# Fitting a nanobody to a polar helical surface on MK1586

The site on the UPF0147 protein MK1586 from Methanopyrus kandleri is largely helical, with small nonpolar patches set among glutamines, threonines and charged side chains. A binder has to cover those patches without burying polar groups that lack a partner. The binder here is a 117-residue nanobody, numbered sequentially rather than by an antibody scheme. Structures and the effect of every substitution come from a model's predictions, not from measurement.

Target sequence: MSEARQQSSSEGGGDLSDYEEKFEQCCTLLEQRIIQDDQIPRNVRRAAKQAIEALKEEGQSPGVRASTAISTLEEVVNDQNTPEYARTVLLQVIATLEQVKDEV

Starting nanobody: QVQLQESGGGLVQPGGSLRLSCAASGSTISIYNVGWYRQAPGKQREPVAISLIDGGTAYAEPVKGRFTISRDNAQNKVYLQMNSLKPEDTAVYYCWLLDLETNTLSWGQGTQVTVSS

Folding the sequences together gives this model.
């Protein structure tokens, strides 16, 4: 099997993939902590889905992808009906995405 | 089993500054996302600031440019520097930690900040 998975033993990848790791982390958080929790209001879950779509829009620069997702999530982070734990998750995603904006 | 203890609240004049501290015990803060919430009289708790493990930060709109979250890993503390304080900043301020691997959220008991002449 000549295409065996290469296992990194010491160092990570290059700097250009840092934003992809952050985007993947954000998508995982939004999916598992927001979208799949039916106790969270529908508009919040919809905003999380839209943010994931923005982060996966490969035709846009990483900065635009991050900015679009941040704008979408900011609309719901201040929603009075959003539970405290969900708002905490949304803030973590926003803080992560702000780092991508600063790097590009 | 992380325990949090806030301090540094008090009475301050409008335009003044105050620095809140949150001492953590039972683990090192370097492995947690940390943040601050506040609760004003008659309102729900609202987010104030967050600091990520990797250094990212975000702030709620009413406090942007006036408040700064920071960490001191040597003392195992989280801080909130509050400048240009306004009466509407009057609230009980809570720190919190979130361990994403265990989904465990820990809260402090809160410290009162009162901005009044």
């Amino acid at each position: 099997m000549s295409e065996a998975r290469q296992q990194s033993s010491s160092e990570g990848g290059g700097d250009l993939s840092d934003y992809e790791e952050k985007f993947e982390q954000c998508c995982t958080l939004l999916e598992q902590r927001i979208i799949q929790d039916d106790q969270i209001p529908r508009n919040v879950r919809r905003a999380a889905k839209q943010a994931i779509e923005a982060l996966k829009e490969e035709g846009q620069s990483p900065g635009v992808r991050a900015s679009t997702a941040i704008s979408t999530l900011e609309e719901v982070v201040n929603d009075q009906n959003t539970p405290e734990y969900a708002r905490t998750v949304l803030l973590q995603v926003i803080a992560t995405l702000e780092q991508v904006k600063d790097e590009v | 089993q992380v325990q949090l203890q806030e301090s540094g609240g008090g009475l301050v004049q409008p335009g003044g500054s105050l620095r809140l501290s949150c001492a953590a015990s039972g683990s090192t803060i370097s492995i947690y996302n940390v943040g601050w919430y506040r609760q004003a009289p008659g309102k729900q708790r609202e987010p104030v600031a967050i600091s990520l493990i990797d250094g990212g930060t975000a702030y709620a709109e009413p406090v942007k440019g006036r408040f700064t979250i920071s960490r001191d890993n040597a003392q195992n503390k989280v801080y909130l520097q509050m400048n240009s304080l306004k009466p509407e900043d009057t609230a009980v301020y809570y720190c919190w930690l979130l361990d994403l691997e265990t989904n465990t959220l820990s809260w402090g008991q809160g410290t009162q900040v009162t901005v009044s002449s």

Initially, the nanobody's framework residues Tyr37 and Arg45 hold the target's Glu84, and its CDR2 lies along the helix from Leu91 to Gln99. Asn33 in CDR1 hydrogen-bonds to the target's Gln92, while CDR3 reaches Thr88 and Arg33. Substitutions are always in the nanobody, and each design is compared with the parent sequence, the best one so far.

## Design 1

I53P + L100D is predicted to bind more tightly and becomes the parent sequence. CDR3's Leu100 only grazes the target's Gln92, and neither Asp100 nor either residue at CDR2 position 53 makes a lasting contact. The binder's Tyr37 even loses its hydrogen bond to Thr88, so the contacts do not explain the gain.

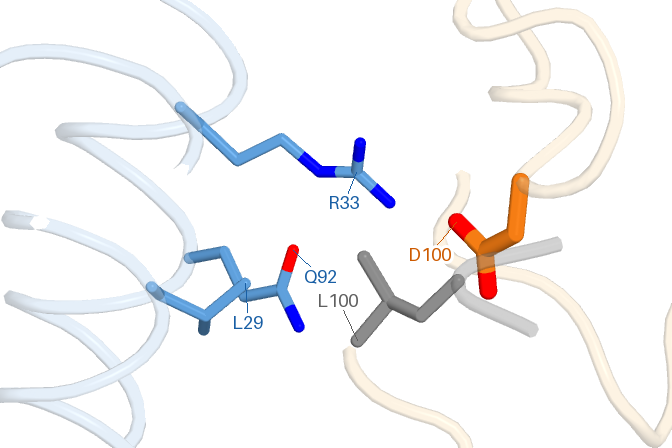
L100D near Leu29, Arg33 and Gln92, with the old side chain gray, the new one orange and target residues blue. Dashes in these pictures mark polar contacts in a single prediction; a bond that most other predictions lack is treated as absent in the text.

## Design 2

N103K + L105V, both in CDR3, is much less likely to bind, by the model. Lys103 settles against the target's Tyr85, but Val105 only brushes the surface where leucine rested on Glu84 and Thr88. New salt bridges elsewhere do not compensate, perhaps because the shorter side chain leaves this patch poorly covered.

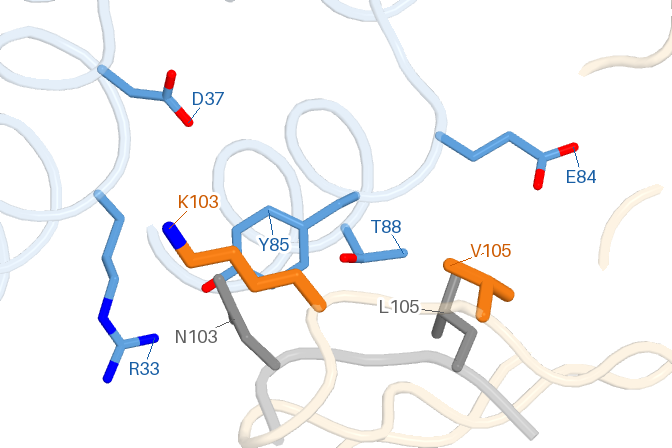
N103K + L105V with the target's Arg33, Glu84, Tyr85 and Thr88.

## Design 3

With N33Y + L52G, predicted binding is far weaker, and the model cannot place the nanobody reliably. In the parent sequence, Asn33 hydrogen-bonds to the target's Gln92, and Leu52 covers Gln92, Ala95 and Thr96. A ring replacing the small amide, or the removal of CDR2's nonpolar cover, could be responsible.

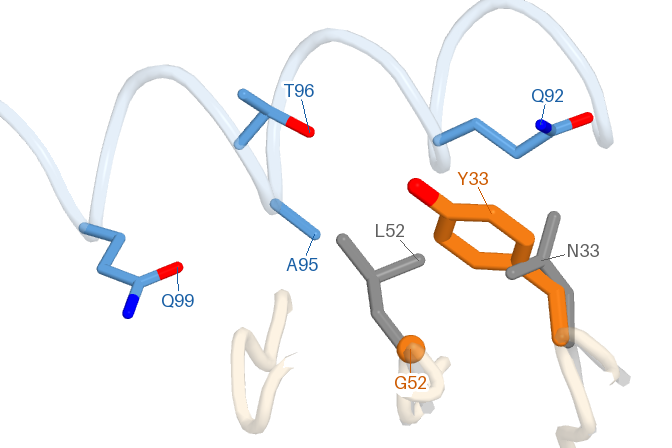
N33Y + L52G with the target's Gln92, Ala95, Thr96 and Gln99.

## Design 4

G56H + L105F is far less likely to bind, by the model, and yields no dependable complex. CDR2's Gly56 skims the target's Ala95 and Gln99, while Leu105 lies on Glu84 and Thr88. Both substitutions introduce rigid rings, for which there may be no room.

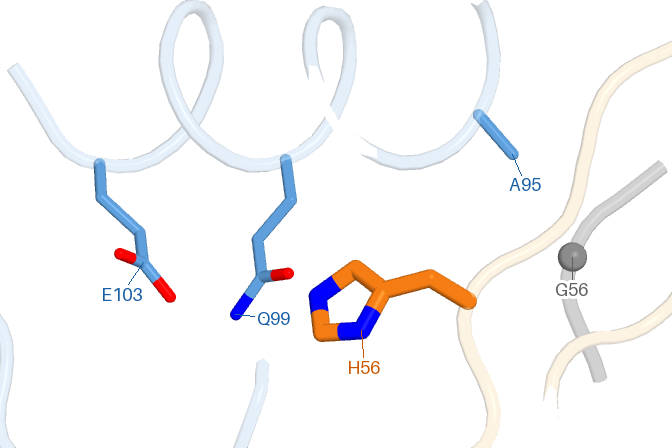
G56H with the target's Ala95, Gln99 and Glu103.

## Design 5

G55N + G56P is predicted to bind more weakly. Asn55 loses glycine's faint contact with the target's Gln99, and Pro56 stays marginally in touch with Ala95 and Gln99. Little changes locally, so the cost may lie in the CDR2 turn, where glycines permit backbone angles that other residues disfavor.

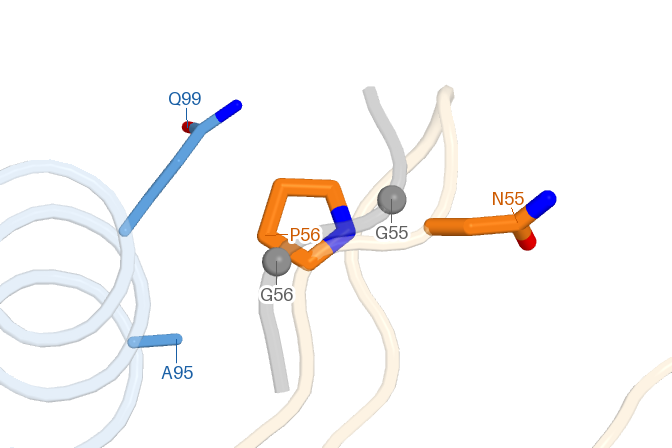
G55N + G56P with the target's Ala95 and Gln99.

## Design 6

The model makes L52P + D54G less likely to bind. Pro52 retains the target's Ala95 but not Gln92 or Thr96, and position 54 still only grazes Gln99. Reduced coverage may matter, as may reshaping CDR2 with consecutive prolines and an extra glycine.

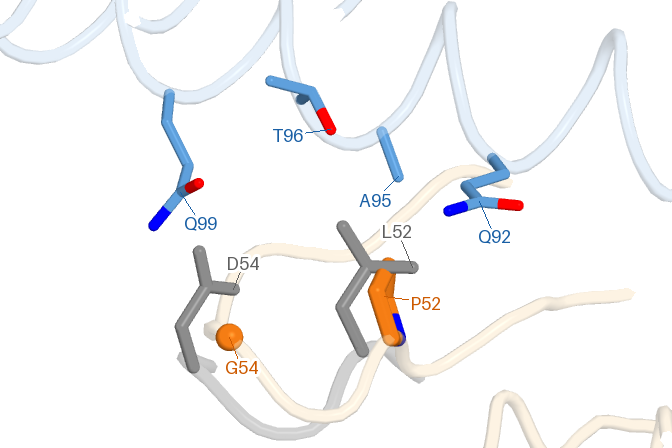
L52P + D54G with the target's Gln92, Ala95, Thr96 and Gln99.

## Design 7

N33S + D54E + G56S + L98W is predicted to bind far more weakly, with no trustworthy binding mode. It replaces the binder's Asn33, a partner for Gln92, enlarges the CDR2 residues near Gln99, and puts a bulky indole where CDR3's Leu98 meets Thr88. Their effects cannot be separated.

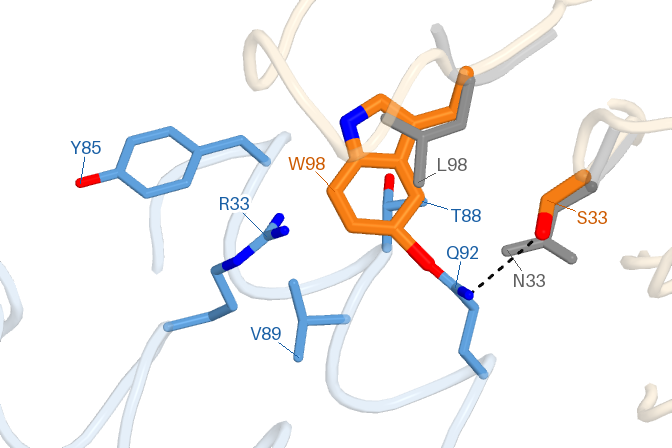
N33S + L98W with the target's Tyr85, Thr88, Val89 and Gln92.

## Design 8

W96N + L98F is predicted to bind much more tightly and is carried forward. Trp96 and Leu98 of CDR3 both lay against the target's Thr88. Now Asn96 stands clear, while Phe98 spreads across Tyr85, Thr88 and Val89. The binder's Tyr37 regains its hydrogen bond to Thr88, and Asp100 bonds to Arg33 and Gln92. Removing the indole plausibly makes room for a better-placed ring, though neither substitution is tested alone.

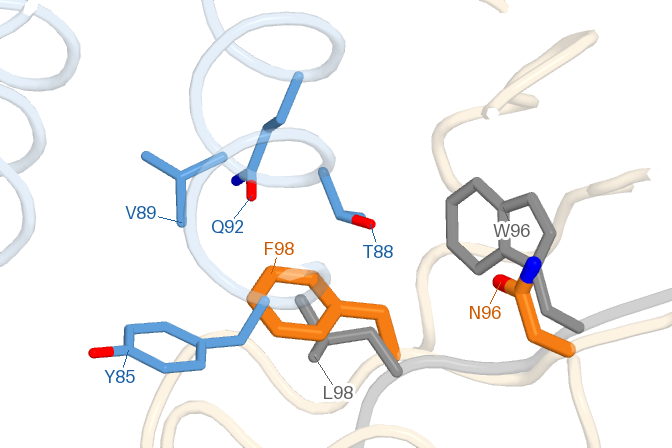
W96N + L98F with the target's Tyr85, Thr88, Val89 and Gln92.

## Design 9

N33R + G55R + D100Y + L105W is much less likely to bind, by the model, which finds no convincing arrangement. Large side chains replace the binder's Asn33 and Asp100, both bonded to the target's Gln92, along with Gly55 near Gln99 and Leu105 over Glu84, Tyr85 and Thr88. Crowding is a reasonable guess.

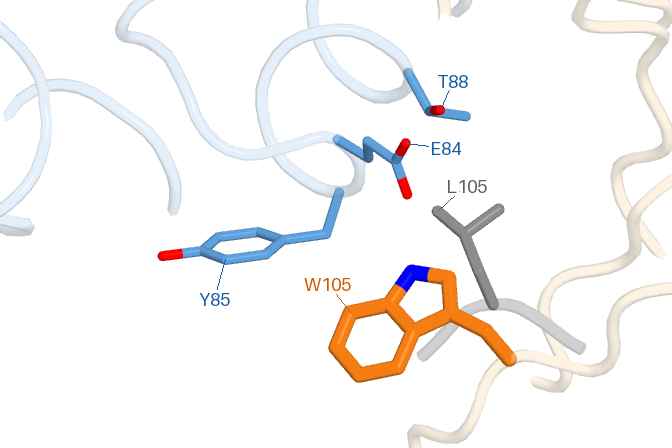
L105W laid onto the parent's pose, with the target's Glu84, Tyr85 and Thr88.

## Design 10

For L52Y + L105F, predicted binding is far weaker, and the nanobody moves to another surface. Tyr52 meets the target's Gln60, Ser61 and Pro62, and Phe105 meets Arg5. The move suggests that one or both rings fit poorly where the leucines lay along the original helix.

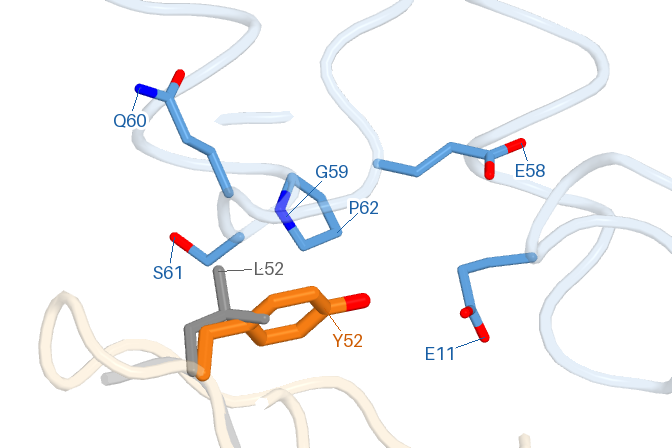
L52Y, with the two binders overlaid, near the target's Gln60, Ser61 and Pro62.

## Design 11

N33A + F98I is predicted to bind much more weakly, and its placement is uncertain. Alanine cannot supply Asn33's hydrogen bond to the target's Gln92, and isoleucine lacks the flat face that Phe98 presents to Tyr85, Thr88 and Val89. Either loss could contribute.

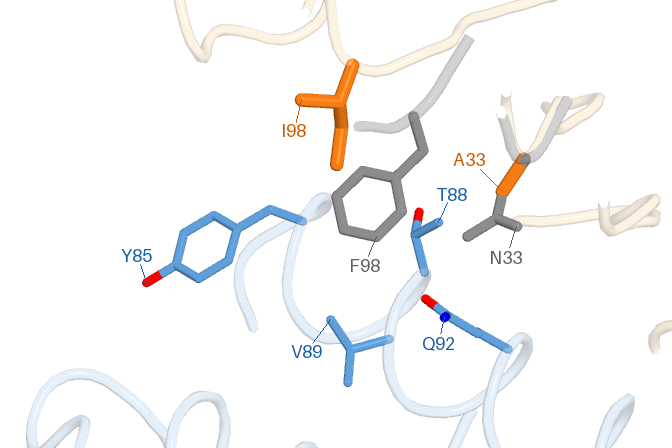
N33A + F98I laid onto the parent's pose, with the target's Tyr85, Thr88, Val89 and Gln92.

## Design 12

G55R + F98V is less likely to bind, by the model. Arg55 gets no more from the target's Gln99 than glycine does. Val98 touches Thr88 and Gln92 but leaves Tyr85 and Val89, and the binder's Asn33 and Tyr37 lose hydrogen bonds. The smaller side chain may let the interface shift.

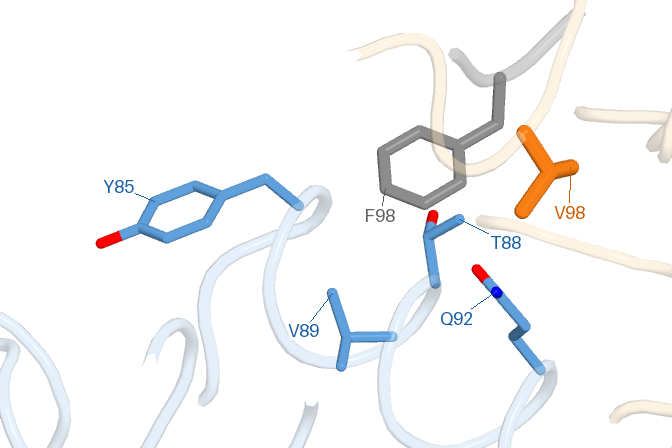
F98V with the target's Tyr85, Thr88, Val89 and Gln92.

## Design 13

Predicted binding is much weaker for N96W + F98Y. Trp96 returns to the target's Thr88, while Tyr98 keeps Thr88 and hydrogen-bonds to Arg33 but loses Tyr85 and Val89. The binder's Leu105 also lifts off Glu84 and Tyr85, consistent with two large rings competing for space.

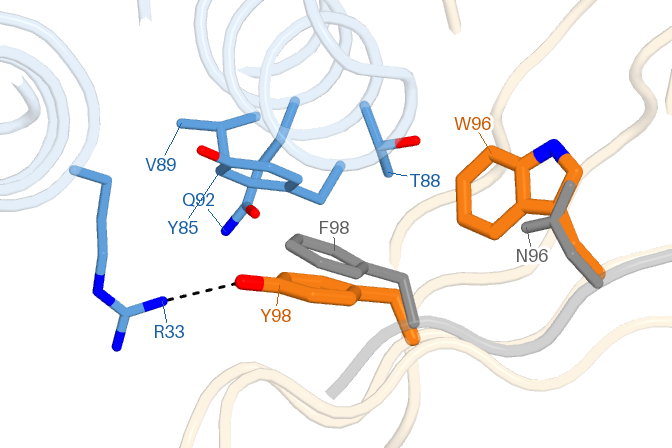
N96W + F98Y with the target's Arg33, Tyr85, Thr88, Val89 and Gln92.

## Design 14

T57S + A58P is far less likely to bind, by the model, and has no well-defined position. Thr57 is peripheral, but Ala58 sits against the target's Ile94 and Ala95. Proline adds bulk and removes a backbone NH, so it may distort this end of CDR2.

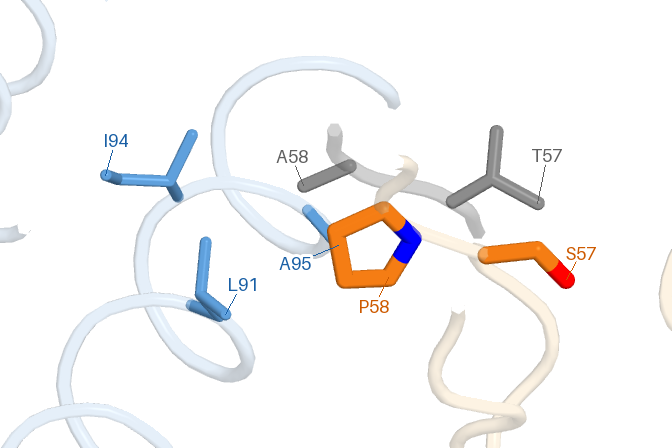
T57S + A58P with the target's Leu91, Ile94 and Ala95.

## Design 15

L52V + D54H + D100A + E101W is predicted to bind more tightly and is the new parent sequence. In CDR2, Val52 touches only the target's Ala95, and His54 bonds to Gln99 through a backbone group. In CDR3, Ala100 makes backbone hydrogen bonds with Gln25 and Gln92. Trp101 keeps glutamate's backbone bond to Arg33 and adds contact with Gln25, Thr28 and Leu29. That extra buried surface may outweigh lost hydrogen bonds, including Asn33's to Gln92, but no substitution is isolated.

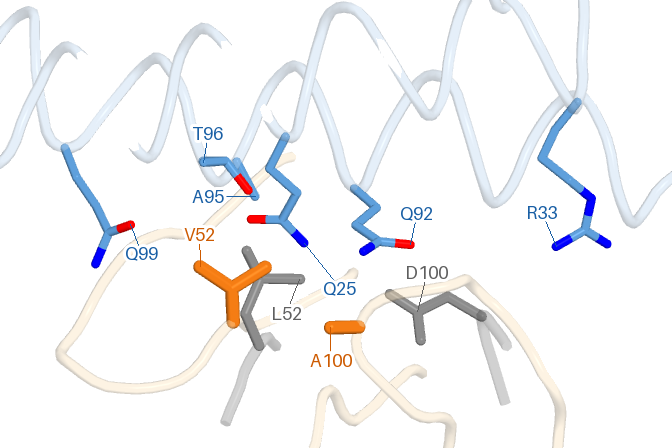
L52V + D100A with the target's Gln25, Arg33, Gln92 and Ala95.

## Design 16

I50L + G56D is predicted to bind far more weakly, without a credible complex. CDR2's Ile50 fits against the target's Thr88 and Leu91, and leucine branches differently. Asp56 would also bring a negative charge near the target's Glu98, so both shape and repulsion are possible causes.

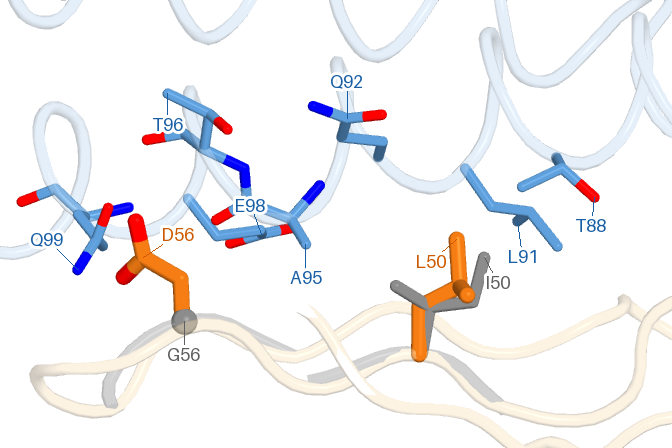
I50L + G56D laid onto the parent's pose, with the target's Thr88, Leu91, Ala95 and Glu98.

## Design 17

V52L + W101S is less likely to bind, by the model. Leu52 recovers the target's Gln92 and Thr96, and several earlier hydrogen bonds return. Ser101, however, only skims Arg33 and abandons Gln25, Thr28 and Leu29. This suggests that the indole's coverage is worth more than the recovered contacts.

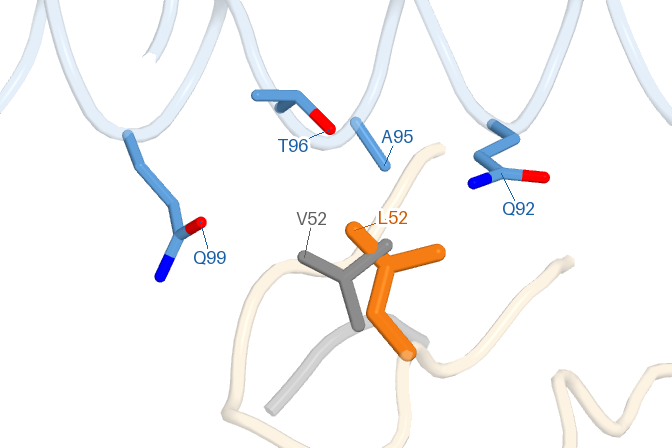
V52L with the target's Gln92, Ala95, Thr96 and Gln99.

## Design 18

With A58T + A100N, predicted binding is much weaker and no reliable docking emerges. Ala58 nestles among the target's Leu91, Ile94 and Ala95, where a branched, polar threonine probably fits badly. Asn100 may disturb the backbone bonds to Gln25 and Gln92, though an earlier parent accommodates the similarly sized aspartate.

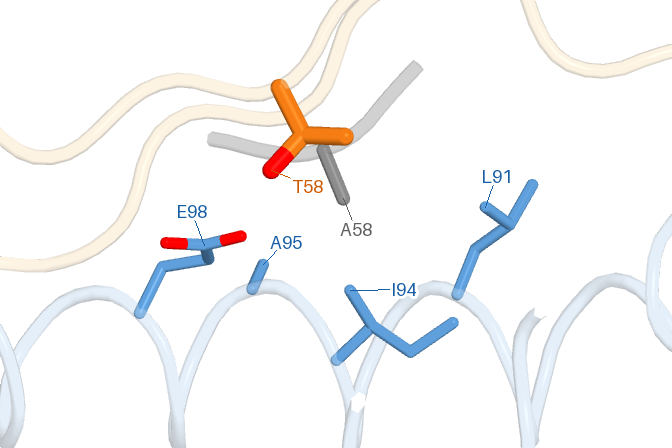
A58T with the target's Leu91, Ile94, Ala95 and Glu98.

## Design 19

F98Y + W101I is predicted to bind more weakly. Tyr98 keeps the target's Thr88 but loses Gln92, and the binder's Thr102 loses both. Ile101 preserves the backbone bond to Arg33 without reaching Gln25, Thr28 or Leu29, so nonpolar character alone seems insufficient there.

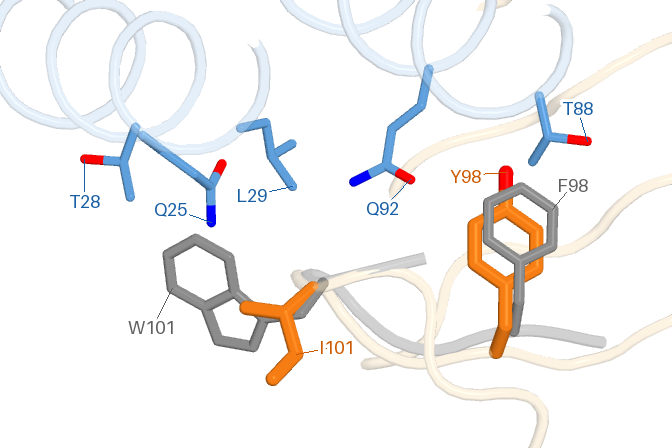
F98Y + W101I with the target's Gln25, Thr28, Leu29, Thr88 and Gln92.

## What the predictions favor

Design 15 is the best overall, with a confidently modelled interface and much tighter predicted binding than the start. It carries L52V + I53P + D54H + W96N + L98F + L100A + E101W.

Final nanobody: QVQLQESGGGLVQPGGSLRLSCAASGSTISIYNVGWYRQAPGKQREPVAISVPHGGTAYAEPVKGRFTISRDNAQNKVYLQMNSLKPEDTAVYYCNLFDAWTNTLSWGQGTQVTVSS

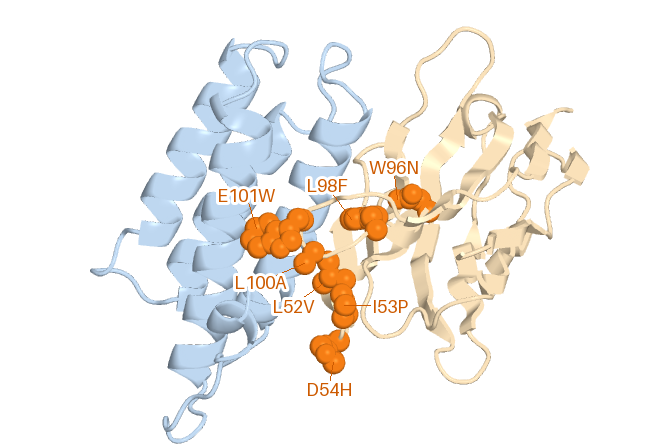
The final complex, with the target pale blue, the binder pale orange and the changed side chains as orange spheres.

The predictions favor close nonpolar coverage of the target's helix from Thr88 to Ala95, using Ile50, a medium aliphatic residue at 52 and a small Ala58. In CDR3 they favor Phe98 over Thr88, paired with a small residue at 96, and a broad Trp101 against Gln25, Thr28 and Leu29. Polar contacts surround this core. The binder's Tyr37 and Thr102 hydrogen-bond to Thr88 and Gln92, while Arg45, Glu46 and Lys64 form salt bridges with Glu84, Arg87 and Glu74.

Because substitutions always come in groups, the cautions are inferences. Every design that replaces the binder's Asn33, Gly55, Gly56, Ala58 or Leu105 has weaker predicted binding. The predictions also disfavor rings at 52 and 105, departures from phenylalanine at 98, and smaller replacements for Trp101.